Engineer: A loop methionine, with binder side chains gathered around it, marks this site on an ASCH domain-containing protein from Actinomycetes.

The target is: MPRLMSVSLTEAAVVARTKTVTRRMGWLNLKDGDRLTLCRKVMGRKKGEPLVRIVDVEIVSVRREPLWLITPPEVAREGFPDWSPATFIEFFCASHKGCLPDSLVTRIEWRYIETDRQDNAQ

The starting 86-residue minibinder is: MYDSDFVSFTPEEERDFERYLRRFGGGEDADEEARMLLVAAASGPRSALRQPFADLAFAEARYGPRAARYLVRLFRRLRRRFRRRQ

This is the structural model for those sequences.
Amino acid sequence: MPRLMSVSLTEAAVVARTKTVTRRMGWLNLKDGDRLTLCRKVMGRKKGEPLVRIVDVEIVSVRREPLWLITPPEVAREGFPDWSPATFIEFFCASHKGCLPDSLVTRIEWRYIETDRQDNAQ
Amino acid sequence: MYDSDFVSFTPEEERDFERYLRRFGGGEDADEEARMLLVAAASGPRSALRQPFADLAFAEARYGPRAARYLVRLFRRLRRRFRRRQ
């Protein structure tokens, strides 16, 4: 079963293909070469409401690292091209219970799979 | 500026959000992303982010009527606290 990731916050950057990195508190079992389907909404779907899939990606790098290591180019690749690393770190910590700048996060980098969205992952 | 530019959830809001998500949640990833979205929308920093909670009808179209009402109400509470700090 393909793994699903919500990217509602940065959907515009995913559509534009400018987002190639995301940081999450979890996803501890994700590995290089895994596939994800990036989705508009996971929360609040009604029973029977279809999942809105945006695009498939392949993971090219996954590592755990302190949040404060984020660099200016990566903030832009997170989907926030006008933000500093300090602004991103503030945002992340305000959004995650108990997260501090030295907290470990899962840094996930991907490439977009554009040719065919046939899901025959049998 | 070097005070936080972002409002965060109070403990009461955390408990309420967790109760809501237990009822309608899509799992840990959905919880994490929804929290990020609410903080971004309520905090008013300059951002390329959409304002999904500016209008109840807009939120209903995106999240369905039940979830939208809760999220807009939580957004307004967060926004009010953020603005009081200004």

Analyst: None of these binders has been made or assayed, so every structure and binding effect is a prediction. That methionine is target M43. The binder's helix 2 runs past target S6, S8 and L9 toward F91, while helix 3 meets target E11 and K41.

Engineer: Binder S8 rests on target A94, and E33 in helix 2 hydrogen-bonds to target S8 and the L9 backbone. Is S8M/E33R better, worse or a tie?

Analyst: Far worse, by prediction, with no reliable bound arrangement. Arginine probably suits poorly a site that accommodates a carboxylate, though the methionine may contribute.

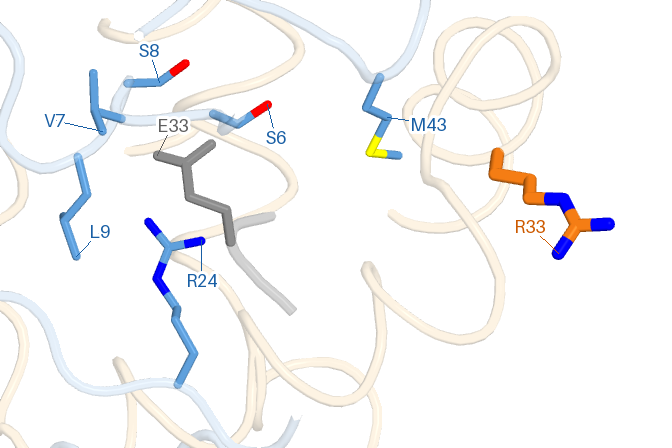
E33R overlaid on the earlier pose near target S6 to L9, with the old side chain gray, the new orange and target residues blue. Only one of the repeated predictions is pictured each time, with dashes for its possible hydrogen bonds; the text follows the consensus of the predictions, so the two can differ.

Engineer: Binder D5 lies near the like-charged target E90, and E33 sits against target S6 and S8. Does D5R/E33D gain affinity?

Analyst: Yes, predicted affinity improves, and this becomes the working design. Binder R5 hydrogen-bonds through its backbone to target E90, and D33 keeps the bonds to target S8. Relieved repulsion, a better-fitting acid or both could be responsible.

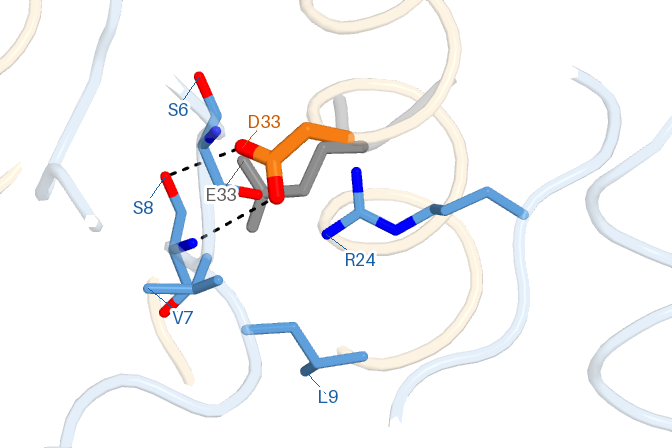
E33D beside target S6 to L9 and R24.

Engineer: Binder E14 grazes target K97, F58 has no lasting contact, and Y63 leans on target K41. Which binds more tightly, E14D/F58L/Y63F or the working design?

Analyst: Neither; they look equivalent in the predictions, so the working design stays. Binder D14 and E18 engage target K97, while F63 only brushes target V42 to G44. Gains and losses may cancel.

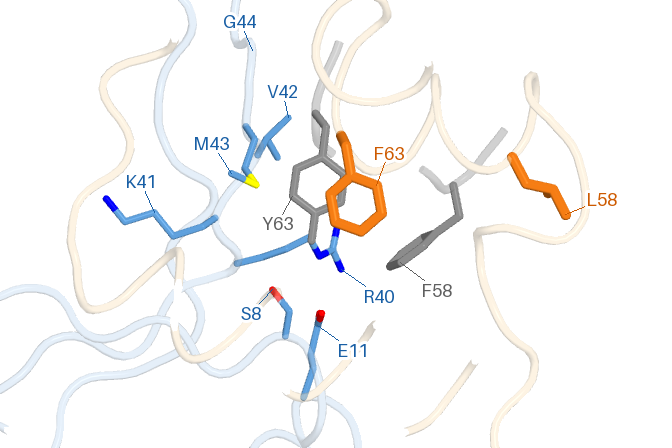
Y63F and F58L near target R40 to G44.

Engineer: Binder S4 skims target E90, F6 nestles against target W83 and F91, and D33 bonds to target S8. Does S4Y/F6Y/D33Q favour or disfavour binding?

Analyst: It strongly disfavours predicted binding, and no dependable pose emerges. Burying a hydroxyl in the aromatic patch or losing the short acid could each be costly.

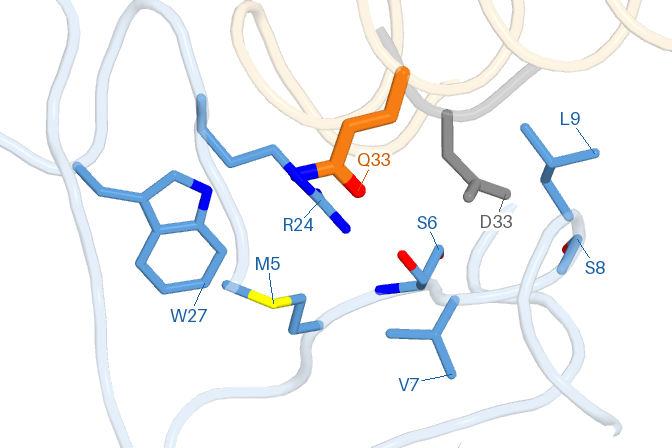
D33Q overlaid on the earlier pose near target S6, S8 and R24.

Engineer: In helix 1, binder Y20 brushes target M43 and G44, and F24 rests on that glycine. Binder D31 has no stable contact. Y20A/F24Y/D31L: keep or toss?

Analyst: Keep; predicted binding improves greatly, making this the working design. Binder Y24 only grazes target M43, and A20 and L31 make no lasting contact. However, binder R62 gains backbone-to-backbone hydrogen bonds with target V42 and M43. The benefit may come indirectly from better seating on that loop, and no single swap can be credited.

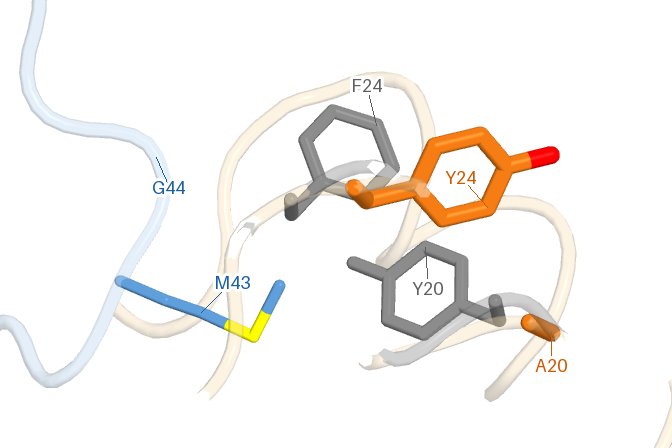
F24Y and Y20A beside target M43 and G44.

Engineer: Binder L37 touches target L9, while R79 in helix 4 has no regular partner on the target. How would you tag L37M/R79L?

Analyst: Worse, as modelled. Binder M37 reaches target S8 as well as L9, but binder R62 loses its backbone bonds to the M43 loop. The longer side chain may disturb the seating.

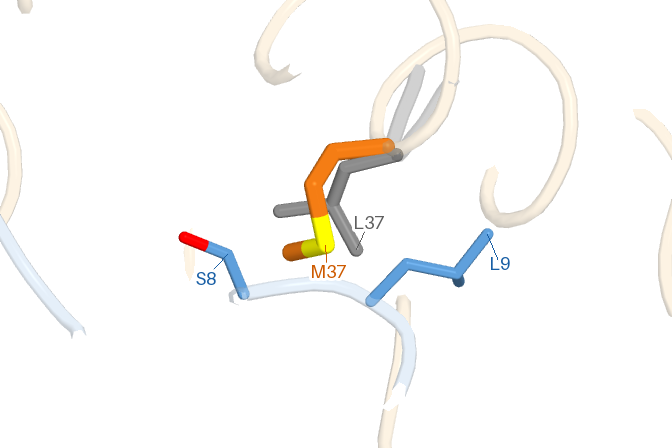
L37M against target S8 and L9.

Engineer: Binder V39 meets target F91, A94 and S95, and R62 forms a salt bridge with target E11. Does V39F/R62K raise affinity?

Analyst: No, predicted affinity falls sharply, leaving no trustworthy pose. Phenylalanine may crowd the target helix, and lysine may not reproduce arginine's interactions.

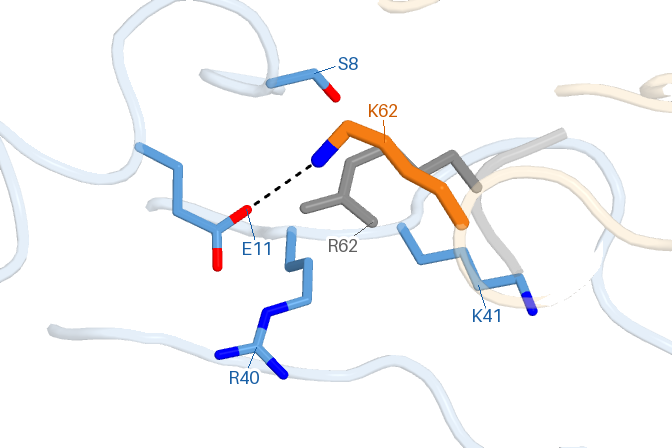
R62K near target E11, R40 and K41.

Engineer: Neither binder Q51, in a loop, nor F58, in helix 3, holds a target contact. Which binds more tightly, Q51E/F58E or the working design?

Analyst: The working design is expected to. Neither glutamate engages the target, yet binder R62's backbone bonds disappear. Direct contacts don't explain why.

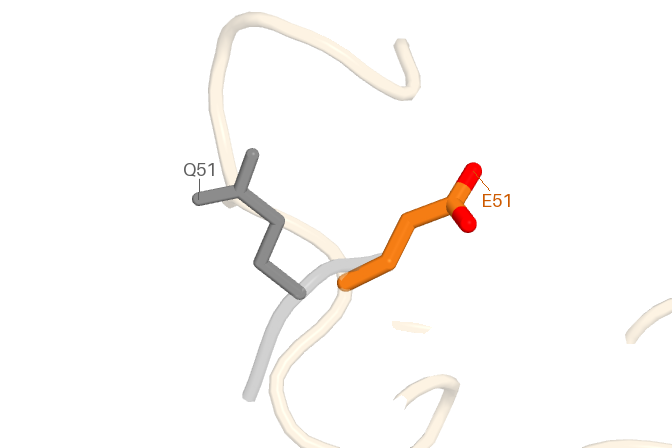
Q51E, with no target residue close enough to draw.

Engineer: Binder L21 lies on target M43, L37 lies on target L9, and R46 has no settled contact. Does L21V/L37M/R46S help or hinder binding?

Analyst: It hinders computed binding. Binder V21 still touches target M43 and M37 adds target S8, but binder A67 leaves M43 as L71 arrives, and R62's backbone bonds go. The fit around that methionine seems easily upset.

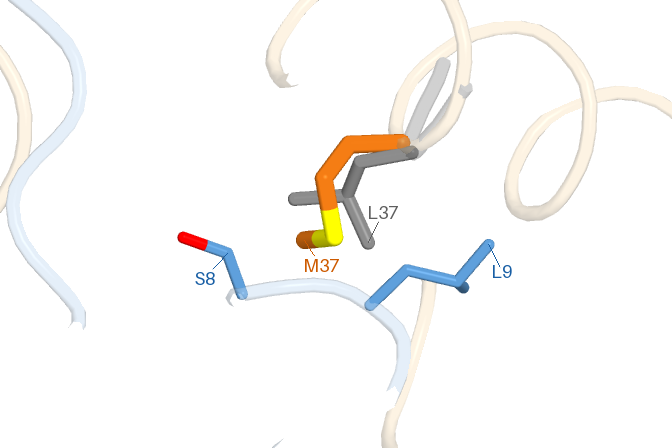
L37M beside target S8 and L9.

Engineer: Binder R5 now bonds to target T87 and salt-bridges target E90, while Y63 covers target V42 and M43. Keep or toss R5K/Y63K?

Analyst: Toss; predicted binding worsens. The pose shifts, with binder K63 reaching target G44 and K46. Binder K5 lacks the salt bridge, and R62 loses both its own and its backbone bonds. Lysine probably replaces the ring poorly on that hydrophobic surface.

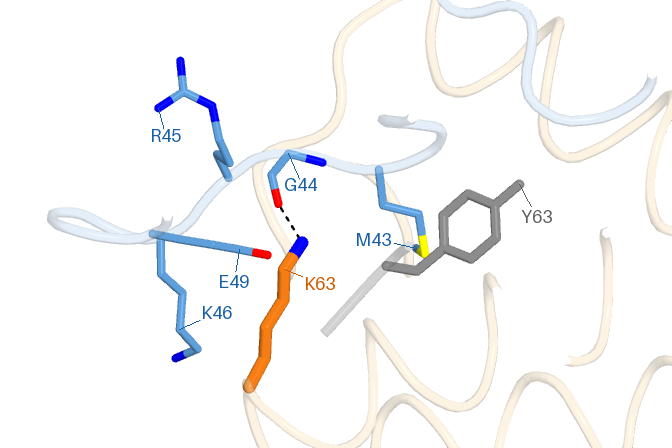
Y63K near target M43, G44 and K46, with the old binder overlaid on the new pose.

Engineer: Binder E14 rests on target K97, while A34 and V72 lack steady contacts. Is E14D/A34I/V72R better, worse or tied?

Analyst: Worse, in the predictions. Binder D14 keeps target K97 and I34 reaches target M43, but binder A30 loses target V42. Since E14D appeared in an earlier tie, the other swaps are likelier causes, though neither is isolated.

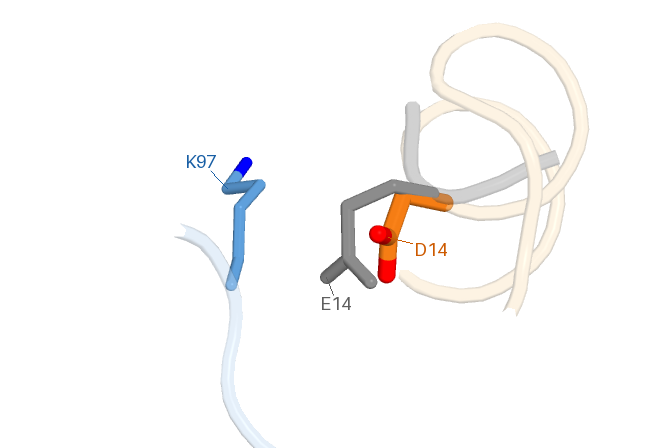
E14D next to target K97.

Engineer: Binder G26, in a loop, grazes target M43, and R62 engages target E11, R40, V42 and M43. Is G26T/R62W a gain in affinity?

Analyst: No, modelled affinity drops greatly. Binder T26 meets target M43, and W62 lies against target R40 and K41. That packing apparently cannot replace the salt bridge and the earlier backbone pairing.

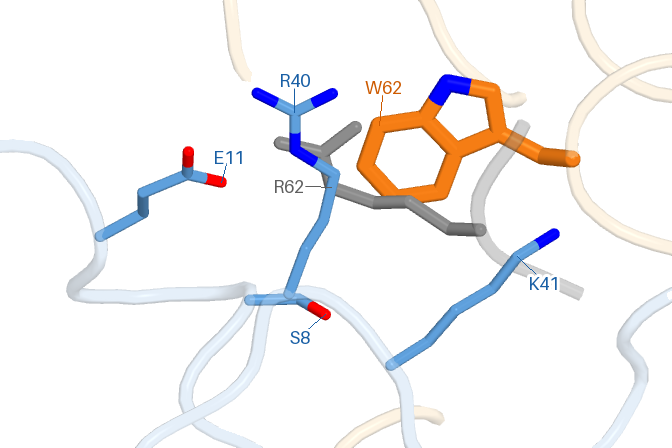
R62W among target E11, R40 and K41.

Engineer: Binder D3 has no persistent contact, while L21 and L37 touch target M43 and L9 respectively. How does D3S/L21V/L37M compare with the working design?

Analyst: The working design is predicted to bind more tightly. Binder S3 bonds to target E90, but R5 loses its backbone bond there. Binder V21 keeps target M43, M37 again adds target S8, and R62's backbone bonds vanish. That recurrence casts suspicion on L37M, although it never comes alone.

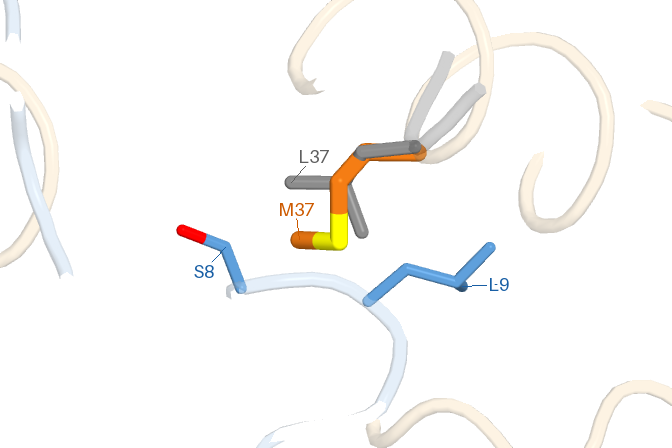
L37M with target S8 and L9.

Engineer: Binder R5 pairs with target E90, and D33 fits against target S6 and S8. Does R5K/D33H favour or disfavour binding?

Analyst: It heavily disfavours binding, as computed. Binder H33 bonds to the target backbone at S6, S8 and L9, but binder D29 loses packing on target M5 and S6, and K5 lacks the salt bridge. The ring may displace its neighbours despite making hydrogen bonds.

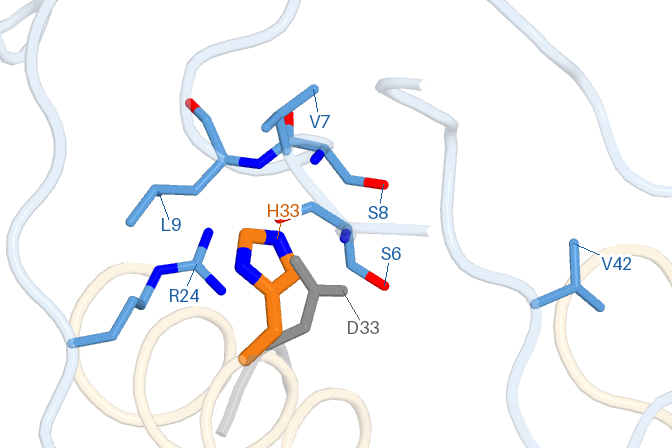
D33H alongside target S6 to L9.

Engineer: Binder R5 holds target T87 and E90, G26 skims target M43, and A40 sits on target L9 and F91. R5A/G26W/A40K: keep or toss?

Analyst: Toss; expected binding weakens. Binder W26 spreads over the target's M43 loop and K40 reaches target F80 and W83, but binder L21 and A30 lose M43, and A5 keeps only its backbone bond. Crowding, charge among aromatics or the missing salt bridge could be responsible.

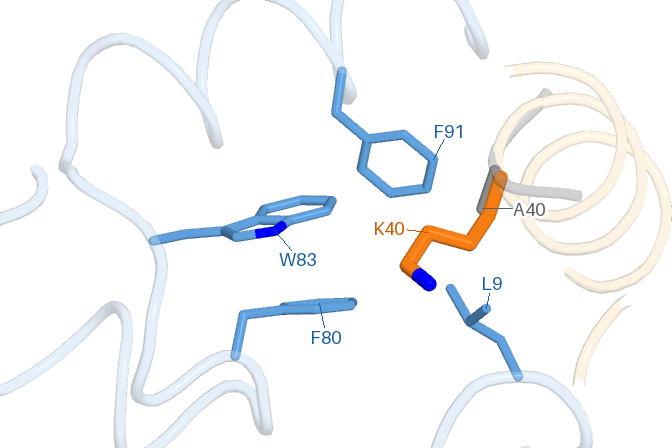
A40K among target L9, F80, W83 and F91.

Engineer: In helix 1, binder E14 touches target K97 and L21 touches target M43. What tag does E14R/L21V get?

Analyst: Far worse, by prediction. Both contacts persist, but binder R5 and R62 lose backbone bonds, even as Y24 gains one to target G44. Arginine beside lysine suggests repulsion, and the shorter valine may support the target loop less well.

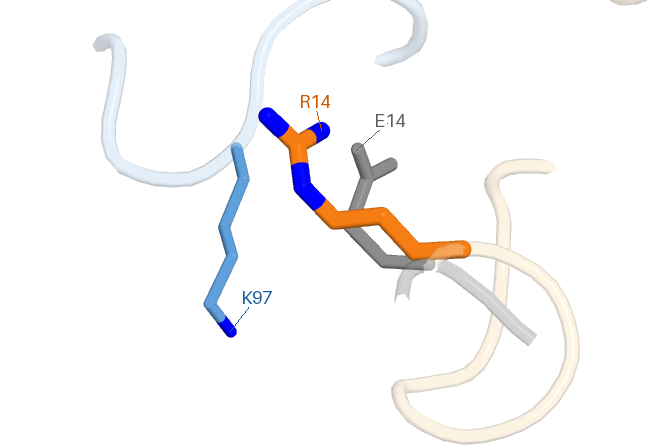
E14R beside target K97.

Engineer: Binder G26 lightly touches target M43, E60 grazes target K41, and G64 brushes both. Does G26V/E60D/G64D improve affinity?

Analyst: No, computed affinity is much lower. None of the new residues holds a contact, the pose moves, and binder R62 loses its bonds to target E11 and V42. The glycines may permit turns that larger residues strain.

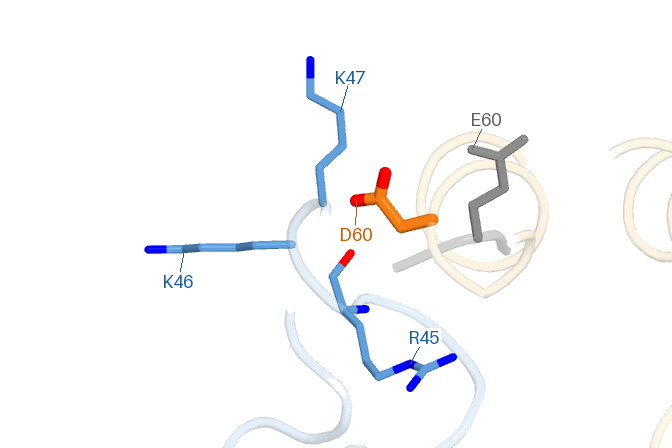
E60D near target R45, K46 and K47.

Engineer: Binder R5 and R62 form salt bridges with target E90 and E11 respectively. Which binds more tightly, R5L/R62A or the working design?

Analyst: The working design does, in the predictions. Binder L5 retains packing on target T87 and the backbone bond to E90, while A62 merely grazes target K41. Losing the charge pairs is the likely cost.

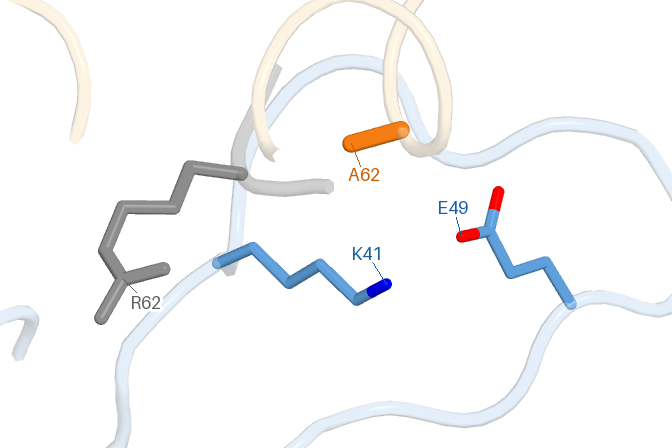
R62A near target K41 and E49, with the old binder overlaid on the new pose.

Engineer: Binder E18 has no stable contact, D33 bonds to target S8, and A40 meets target L9 and F91. Does E18R/D33E/A40W help or hurt binding?

Analyst: It hurts predicted binding badly. Binder R18 stays unengaged, E33 bonds to the target backbone from V7 to L9, and W40 adds target W83, while binder D29 loses contacts with target M5 and S6. Glutamate was accommodated at the start, so tryptophan's bulk is a plausible but unproven cause.

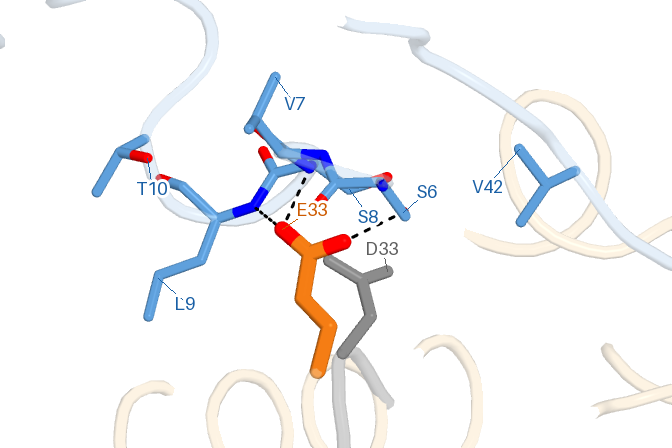
D33E along target S6 to T10.

Engineer: Which design comes out best overall?

Analyst: The one carrying D5R/E33D and Y20A/F24Y/D31L, predicted to bind far better than the start, with a confidently modelled interface.

Its sequence is: MYDSRFVSFTPEEERDFERALRRYGGGEDALEDARMLLVAAASGPRSALRQPFADLAFAEARYGPRAARYLVRLFRRLRRRFRRRQ

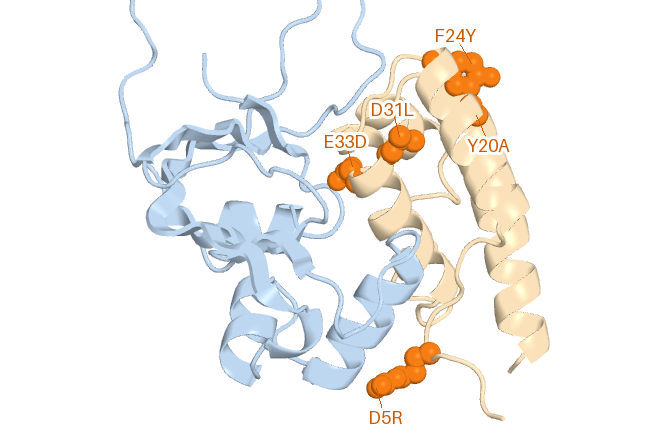
The final complex, with the target pale blue, the binder pale orange and side chains that differ from the start as orange spheres.

Engineer: What does this target want from a binder?

Analyst: The predictions favour acids along binder helix 2: D29 against target S6 and R24, E32 against target H96 and the M25 backbone, and a short D33 against target S8. The target's hydrophobic surface around L9 and F91 takes binder F6, M36 and L37, with compact side chains at V39 and A40. Arginines at binder positions 5 and 62 pair with target E90 and E11.

Target M43 is best surrounded by binder L21, A30, Y63 and A67, with its loop bonded to the binder backbone at R62. That pairing arrives with binder A20, Y24 and L31, so positions with little direct contact deserve attention too.

Because the swaps come in groups, the cautions are inferences. The predictions favour avoiding bulk at binder positions 33, 39 and 40, methionine at 37, positive charge facing target K97, and replacement of the binder's loop glycines 26 and 64. They also discourage added contacts that unseat the binder from the target's S6 or M43 loop.